A histidine on a helix near the N terminus stands out in this site, which runs from that helix through a loop bearing lysine and arginine to the end of the chain. The target was a putative methylated DNA-protein cysteine methyltransferase from Gammaproteobacteria, possibly one domain of it, and the binder was an antibody Fv. All structures and outcomes here were computed rather than measured, and real binding may differ.

Target sequence: MNDSQKIYQVLHSIPKGRLCSYGEVAKLAGLPGKARWVGKLLSQLPADSKLPWFRVINAQGKISFPPGSESHSRQLNHLIEEGSADHQGKILWRECRWC

Starting design: VH: QVHLQQSGAELLRPGTSVKMSCKASGYTSTRSTVGWTKQRPGHGLEWIGDIFPRSGRTNYNEKFKGKATLTADKSSSTAYMQFSSLTSEDSAIYYCAREPPKPVPRNLLPYWGQGTSVTVSS VL: DIILTQDELSNPVTSGESVSISCRSSKSGFGGIPIIIVNWFLQRPGQSPQLLIYLISNRASGVSDRFSGSGSGTDFTLEISRVKAEDVGVYYCQQTFGDIITFGGGTKLEIK

Co-folded model of the target and the binder:
Amino acid sequence: MNDSQKIYQVLHSIPKGRLCSYGEVAKLAGLPGKARWVGKLLSQLPADSKLPWFRVINAQGKISFPPGSESHSRQLNHLIEEGSADHQGKILWRECRWC
Amino acid sequence: QVHLQQSGAELLRPGTSVKMSCKASGYTSTRSTVGWTKQRPGHGLEWIGDIFPRSGRTNYNEKFKGKATLTADKSSSTAYMQFSSLTSEDSAIYYCAREPPKPVPRNLLPYWGQGTSVTVSS
Amino acid sequence: DIILTQDELSNPVTSGESVSISCRSSKSGFGGIPIIIVNWFLQRPGQSPQLLIYLISNRASGVSDRFSGSGSGTDFTLEISRVKAEDVGVYYCQQTFGDIITFGGGTKLEIK
């Protein structure tokens, strides 16, 4: 199993309504220190992927896209829909962290 | 380690509802998802849904939306499943299962309750 | 929707033999990404399901090394070497796609 497939398995394992950091995804995949590589792989996911890329945020509990950007809003909307962010857009990192 | 104790057998009439429980003891965490599975006699396992007790967030098999309601009480380490509008098709054993308390890179259900037998009689 | 198909074993198995149990998925992944979480459970008569294998090939804690899992694409296999009486029961494969959990129909193992 190649390194990207290991990351995809961890990504697919994140339960609905739960959150992980890029570094912890890499660590669980057996690839410690590869947090930036995880970010790159998530940015390259096909549009019809069922992988929950939006469940991965930075270690500070924030979405990595610039606030106010379209990408930030899309990810935040996914988190609100799943209940890992509240309706005011506060990410419930402590409450929902899986890894 | 982790032990899941489910509520006792139920004998019910059609058109009523039932609420069954799944209490965790031993090493547990509000960060462990609780899943529910149906098994009719002579049939296999069928996933109903799961709940994340810390947030109360639920995820349902579409077949059971409107039929099953999952809730959790964090203070008692107990998850609940309520079934409504019972029919004979609901006669089954219902299992709860939990993830490990530590994060692992998979959707594991290593801890299962003993099952709750539900019989819906005419 | 994902459908997991498990074939029936044609005959009861002789104690000490090896047996293979198949699980076939209706899909191999999404968008060319072969992401399948495949787990195997044993349900012995009158008991709750027990996790045997997770993520295709990893044995769960306390599970005998007589059990092994393999597969890729749409085809997955549970191998049981030196079958014992304690192995009698129904074996289920299970996978997750898009937060949907699906079980196979089960494969009954009997010993003659």

Binder residues are marked HC (heavy chain) or LC (light chain) and numbered sequentially along each chain, without an antibody numbering scheme. At the start, the LC loops covered target Y8, H12, K50 and L51, CDR-H2 faced target K16, R18, E82 and E95, and CDR-H3 lay across target V10, S13, W98 and C99. Each variant was compared with its parent, the best design up to that point.

Incorporating HC R106->I in CDR-H3 was predicted to reduce affinity. Both residues made a backbone hydrogen bond to target S13, so the contacts did not explain the loss. The parent was kept.

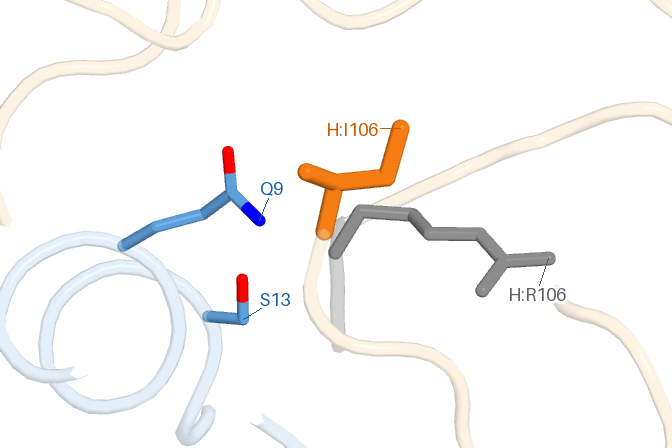
HC R106->I beside target Q9 and S13, with the old side chain in gray, the new one in orange and target residues in blue. In every panel, a dashed line is a polar contact in that particular model; the text counts only contacts that most of the models share.

Relative to the parent, LC F97->Y in CDR-L3 made a better predicted binder. Either ring only grazed target H12, so the added hydroxyl's effect was probably indirect. LC F30 gained packing against target H12 and L51, and HC T33 a hydrogen bond to target R18, although HC P105 lost its bond to target S13. This variant became the parent.

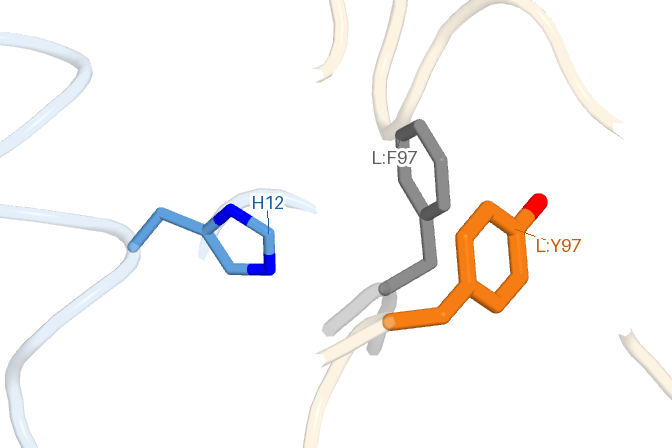
LC F97->Y beside target H12.

The binder carrying HC R54->Y + HC S55->R in CDR-H2 showed essentially no change in computed affinity. Tyrosine rested on target E95 as arginine had. The longer HC R55 reached target L92 and hydrogen-bonded to the backbone of target G83, with no evident net benefit. Neither change was kept.

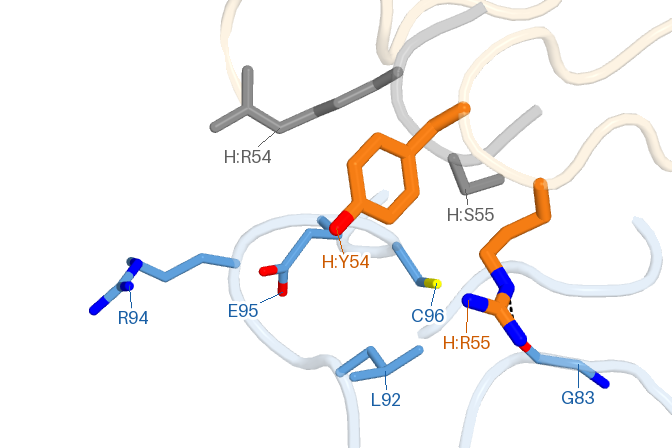
HC R54->Y + HC S55->R near target G83, L92, R94, E95 and C96.

The LC D99->R variant was expected to bind far worse, and had no reliable pose. This CDR-L3 aspartate had formed a salt bridge with target R55 and lain against target K16. Reversing its charge probably turned attraction into repulsion, despite the acidic target E82 nearby. The aspartate stayed.

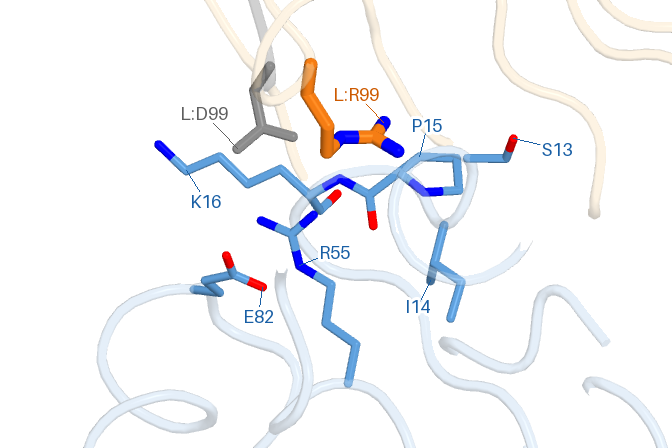
LC D99->R, laid onto the parent's pose, near target K16, R55 and E82.

The neighbouring change, LC G98->L, was judged far worse in predicted binding, and this variant could not be placed with confidence either. The glycine's backbone had hydrogen-bonded to target H12. Such a close approach may leave no room for leucine, or may need a backbone shape that glycine adopts more easily. It was discarded.

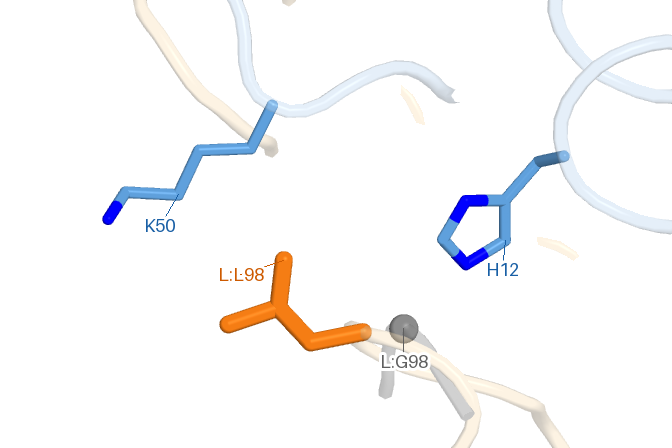
LC G98->L near target H12 and K50.

Introducing HC F52->A in CDR-H2 was predicted to cut affinity sharply, and left the pose uncertain. The phenylalanine had lain against target R18 and C96. An aromatic ring offers arginine a broad, flat partner that a methyl group probably could not replace, and the parent stood.

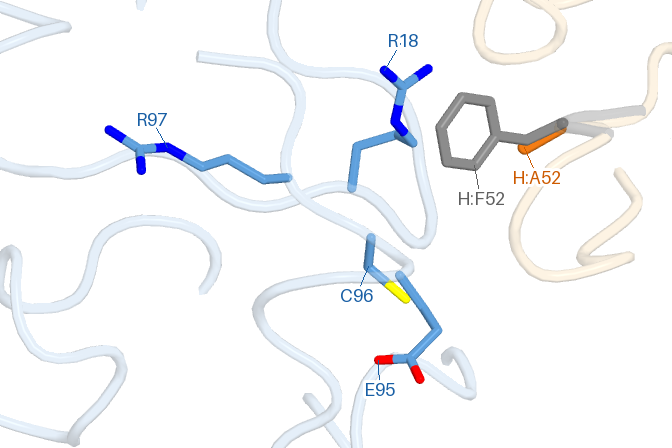
HC F52->A, laid onto the parent's pose, near target R18, E95, C96 and R97.

Compared with the parent, HC V104->H in CDR-H3 made an equivalent binder in the model. Both side chains merely brushed target W98, suggesting a peripheral position. HC F52 lost touch with target C96 at no apparent cost, and the valine stayed.

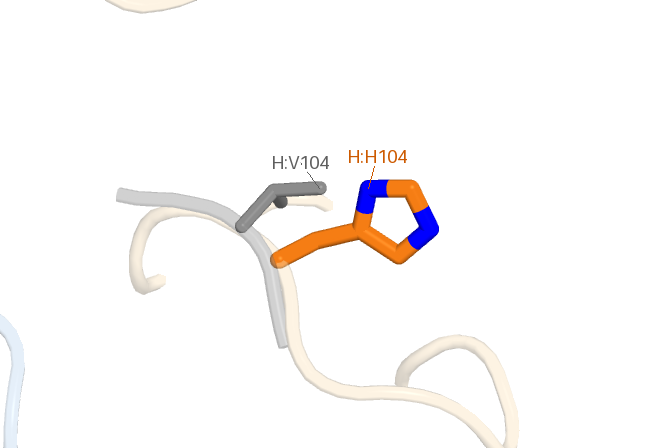
HC V104->H, with no target residue close enough to be drawn.

The binder with HC R57->V in CDR-H2 showed a large predicted gain in affinity. Arginine had only skimmed target E82 and G83, whereas the compact valine settled against G83. Backbone hydrogen bonds appeared from HC T58 to target K16 and from LC P34 to target Q9, while two bonds to target R18 disappeared. Removing a long, positive side chain near target K16 may have let the loop seat better. This became the parent.

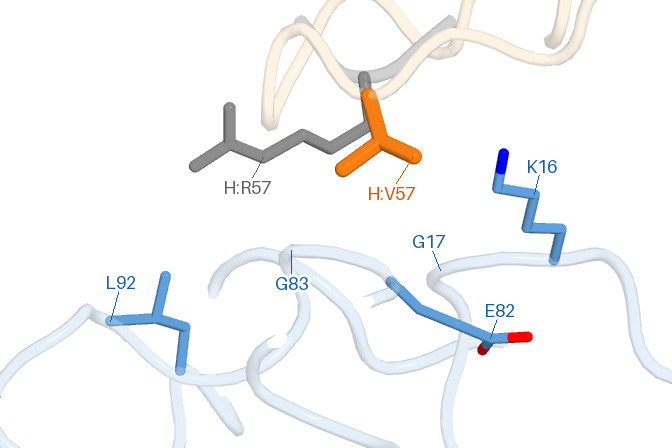
HC R57->V near target K16, G17, E82, G83 and L92.

The HC R54->Y variant, now with that change alone, was expected to bind about equally. Tyrosine kept the packing on target E95 but lacked arginine's hydrogen bond to the backbone of target R94. The pose shifted, and gains such as HC F52 on target C96 may have offset losses such as HC V57 on target G83. The parent remained.

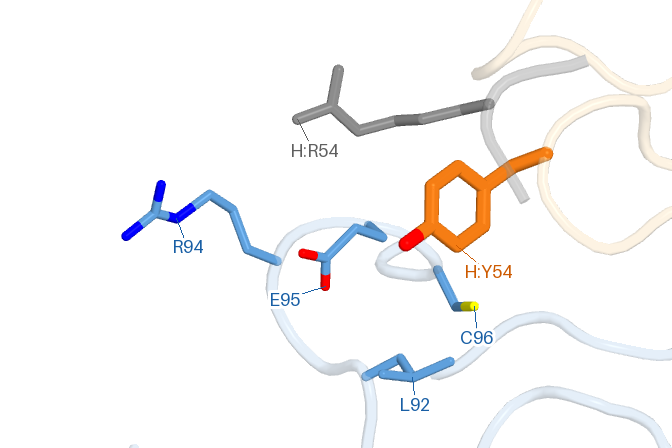
HC R54->Y near target L92, R94, E95 and C96.

LC I37->N in CDR-L1 was judged worse in modelled binding. Asparagine traded nonpolar packing on target H12 for hydrogen bonds to target Q9 and H12. The backbone bonds from HC T58 and LC P34 were lost, as was LC I33's contact with target L51. New hydrogen bonds replace bonds to water, so these may have repaid too little. The change was dropped.

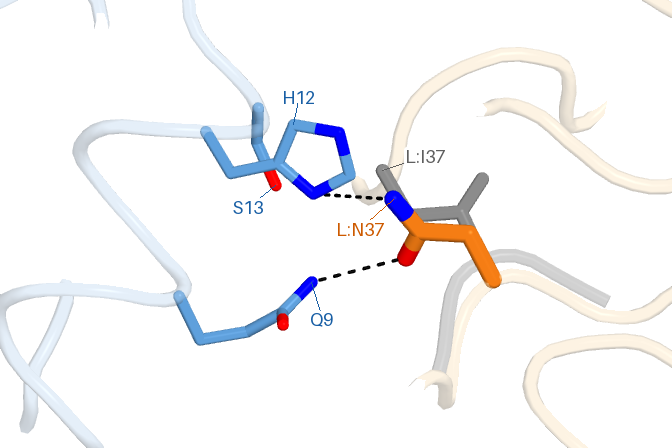
LC I37->N near target Q9, H12 and S13.

Incorporating HC F52->V + LC D99->F was predicted to reduce affinity greatly, and no dependable pose emerged. The pair removed both the ring against target R18 and the salt bridge to target R55. Their separate effects could not be told apart, though each position had already proved sensitive alone. Neither was kept.

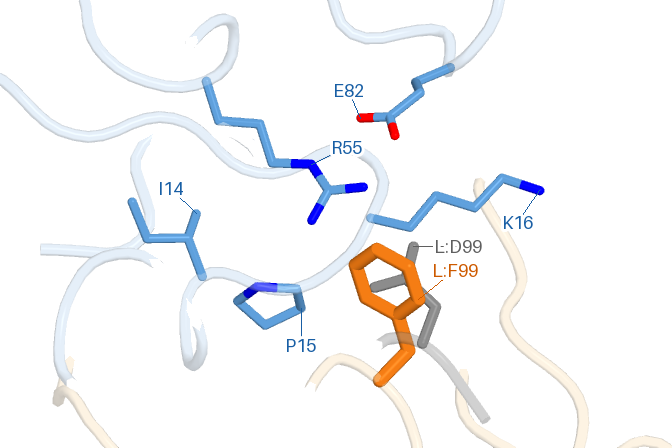
LC D99->F near target I14, P15, K16, R55 and E82.

Relative to the parent, HC F52->N + HC V57->P made a far poorer predicted binder. Asparagine still touched target R18, while proline lay against target K16 and G17 instead of G83. The pose moved, bringing HC R54 near the like-charged target R18 and costing CDR-H3 contacts with target P15 and C99. The lost ring, the constrained backbone or both could have been responsible, and the pair was set aside.

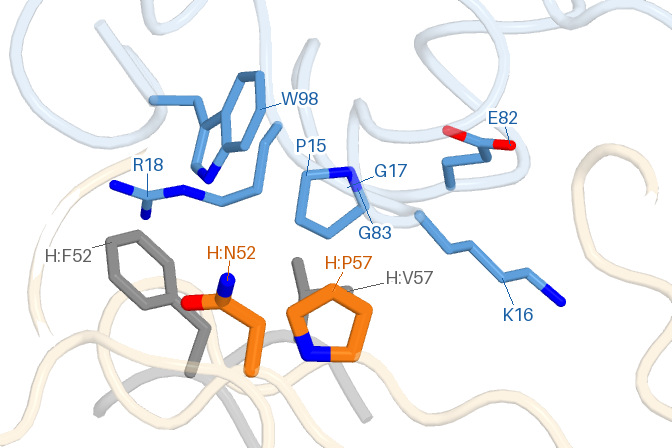
HC F52->N + HC V57->P near target K16, G17, R18 and G83.

The binder carrying HC N59->Q in CDR-H2 showed a computed loss of affinity. Both amides lay against target K16, but adjacent HC T58 lost its backbone bond to that lysine, and HC R106 left target P15. One extra methylene may have disturbed a close fit, so asparagine stayed.

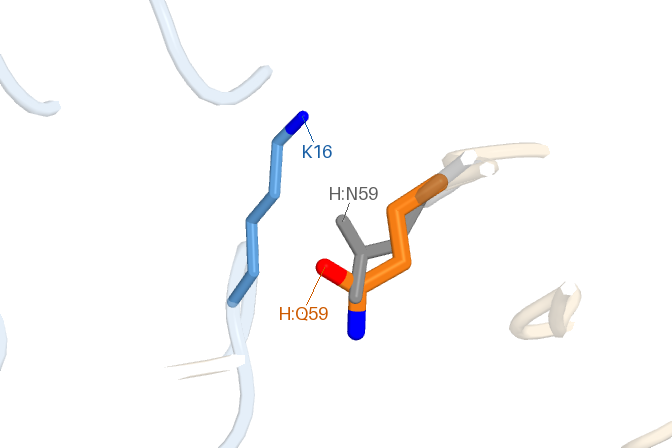
HC N59->Q beside target K16.

The LC F30->H + LC P34->T variant, altered twice in CDR-L1, was predicted to bind worse. Phenylalanine had covered target H12, K50 and L51, whereas the more polar histidine held no lasting contact. Threonine lacked proline's backbone bond to target Q9 and only grazed target K50. Either loss could have mattered, and new packing elsewhere apparently fell short. The parent was retained.

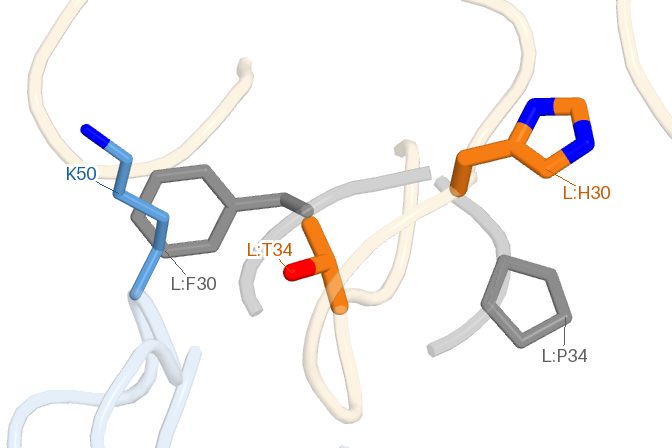
LC F30->H + LC P34->T near target K50, with the parent laid onto the variant's pose.

LC I36->Q, in the same loop, was judged to weaken predicted binding. Isoleucine had packed against target Q9, which glutamine scarcely reached, and LC I33 and LC P34 also lost their hold on Q9. Although LC I35 found target M1 and Q5, a nonpolar side chain seemed to support this loop better. The change was not kept.

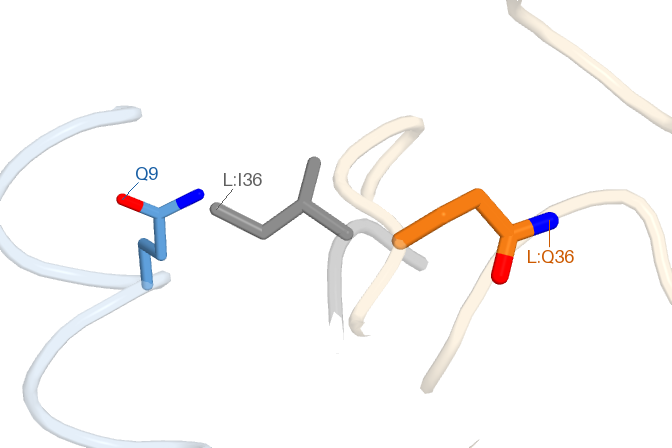
LC I36->Q beside target Q9.

Incorporating HC R106->G + HC N107->R in CDR-H3 was predicted to boost affinity. HC R106 had packed on target S13 and P15 while close to the like-charged target R55. Now HC R107 supplied that packing from a previously idle position, and glycine made a backbone bond to target S13. HC P105 reached target L28, and LC L55 met target Q9 as three CDR-L1 contacts with Q9 lapsed. Moving the arginine may have eased repulsion, but neither change was tested alone. Both entered the parent.

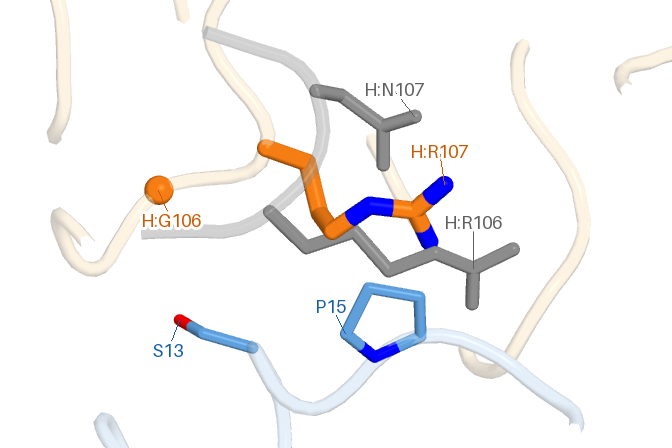
HC R106->G + HC N107->R near target S13 and P15, with the earlier design laid onto the variant's pose.

Against this parent, HC P103->W in CDR-H3 made a poorer binder in the model. Tryptophan kept proline's contacts with target L28 and W98 but exchanged target C99 for S13. Despite new hydrogen bonds to target R18 and K16 elsewhere, the small, rigid proline probably fitted better, and it stayed.

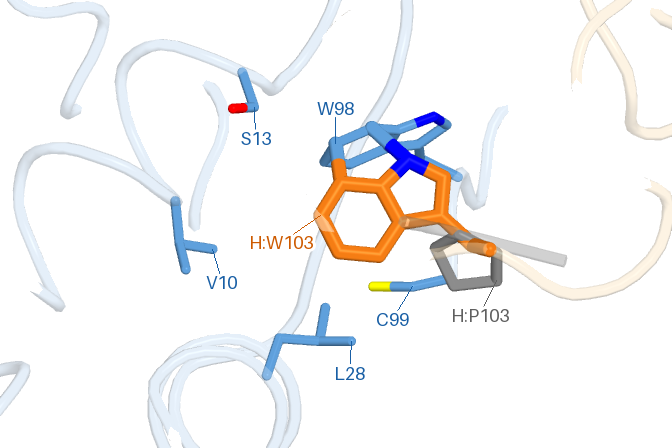
HC P103->W near target V10, S13, L28, W98 and C99.

The binder carrying HC S55->R alone showed about the same predicted affinity. Serine had hardly reached target C96. Arginine formed a salt bridge with target E95, bonded to the backbone of target G83 and packed on target L92 and C96, while HC P103 lost target L28. The cost of ordering and desolvating a flexible side chain may have cancelled the gains. The parent was kept.

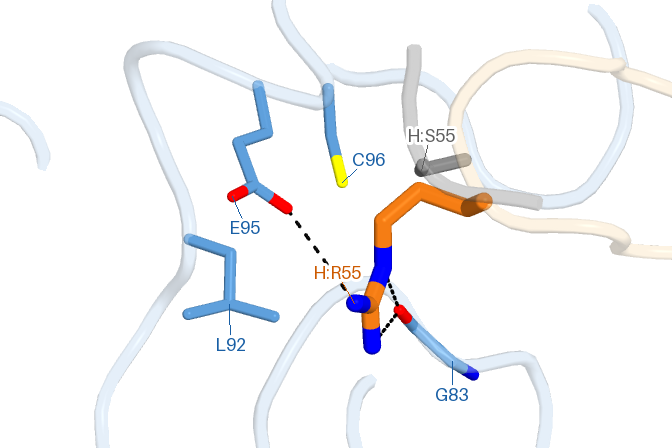
HC S55->R near target G83, L92, E95 and C96.

The best design overall therefore carried LC F97->Y + HC R57->V + HC R106->G + HC N107->R. It had a confidently modelled interface and was predicted to bind far better than the starting design.

Final design: VH: QVHLQQSGAELLRPGTSVKMSCKASGYTSTRSTVGWTKQRPGHGLEWIGDIFPRSGVTNYNEKFKGKATLTADKSSSTAYMQFSSLTSEDSAIYYCAREPPKPVPGRLLPYWGQGTSVTVSS VL: DIILTQDELSNPVTSGESVSISCRSSKSGFGGIPIIIVNWFLQRPGQSPQLLIYLISNRASGVSDRFSGSGSGTDFTLEISRVKAEDVGVYYCQQTYGDIITFGGGTKLEIK

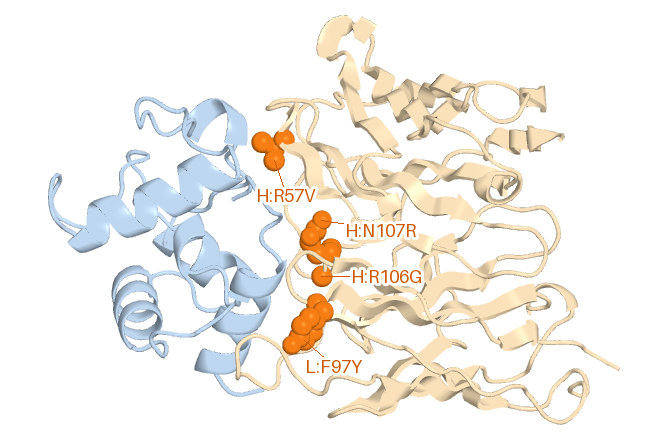
The whole final complex, with the target in pale blue, the binder in pale orange and side chains that differ from the start as orange spheres.

The predictions favored three anchors: an aromatic ring at HC 52 against target R18, an acidic side chain at LC 99 facing target R55, and glycine at LC 98 with its backbone bonded to target H12. Around the target's N-terminal helix and L51, they favored tyrosine at LC 97 and a nonpolar CDR-L1, including isoleucines at LC 36 and 37 and the LC F30 and LC P34 pair. Compact side chains suited the rest: valine at HC 57 against target G83, asparagine at HC 59 against target K16, and proline at HC 103 against target L28, W98 and C99. Target S13 and P15 were best served by HC G106 together with HC R107.

The predictions argued against positive charge at LC 99, bulk at LC 98 or HC 103, loss of the HC 52 ring, isoleucine at HC 106, and polar replacements in CDR-L1. HC 54, 55 and 104 tolerated the changes tried, but even a new salt bridge to target E95 brought no predicted gain.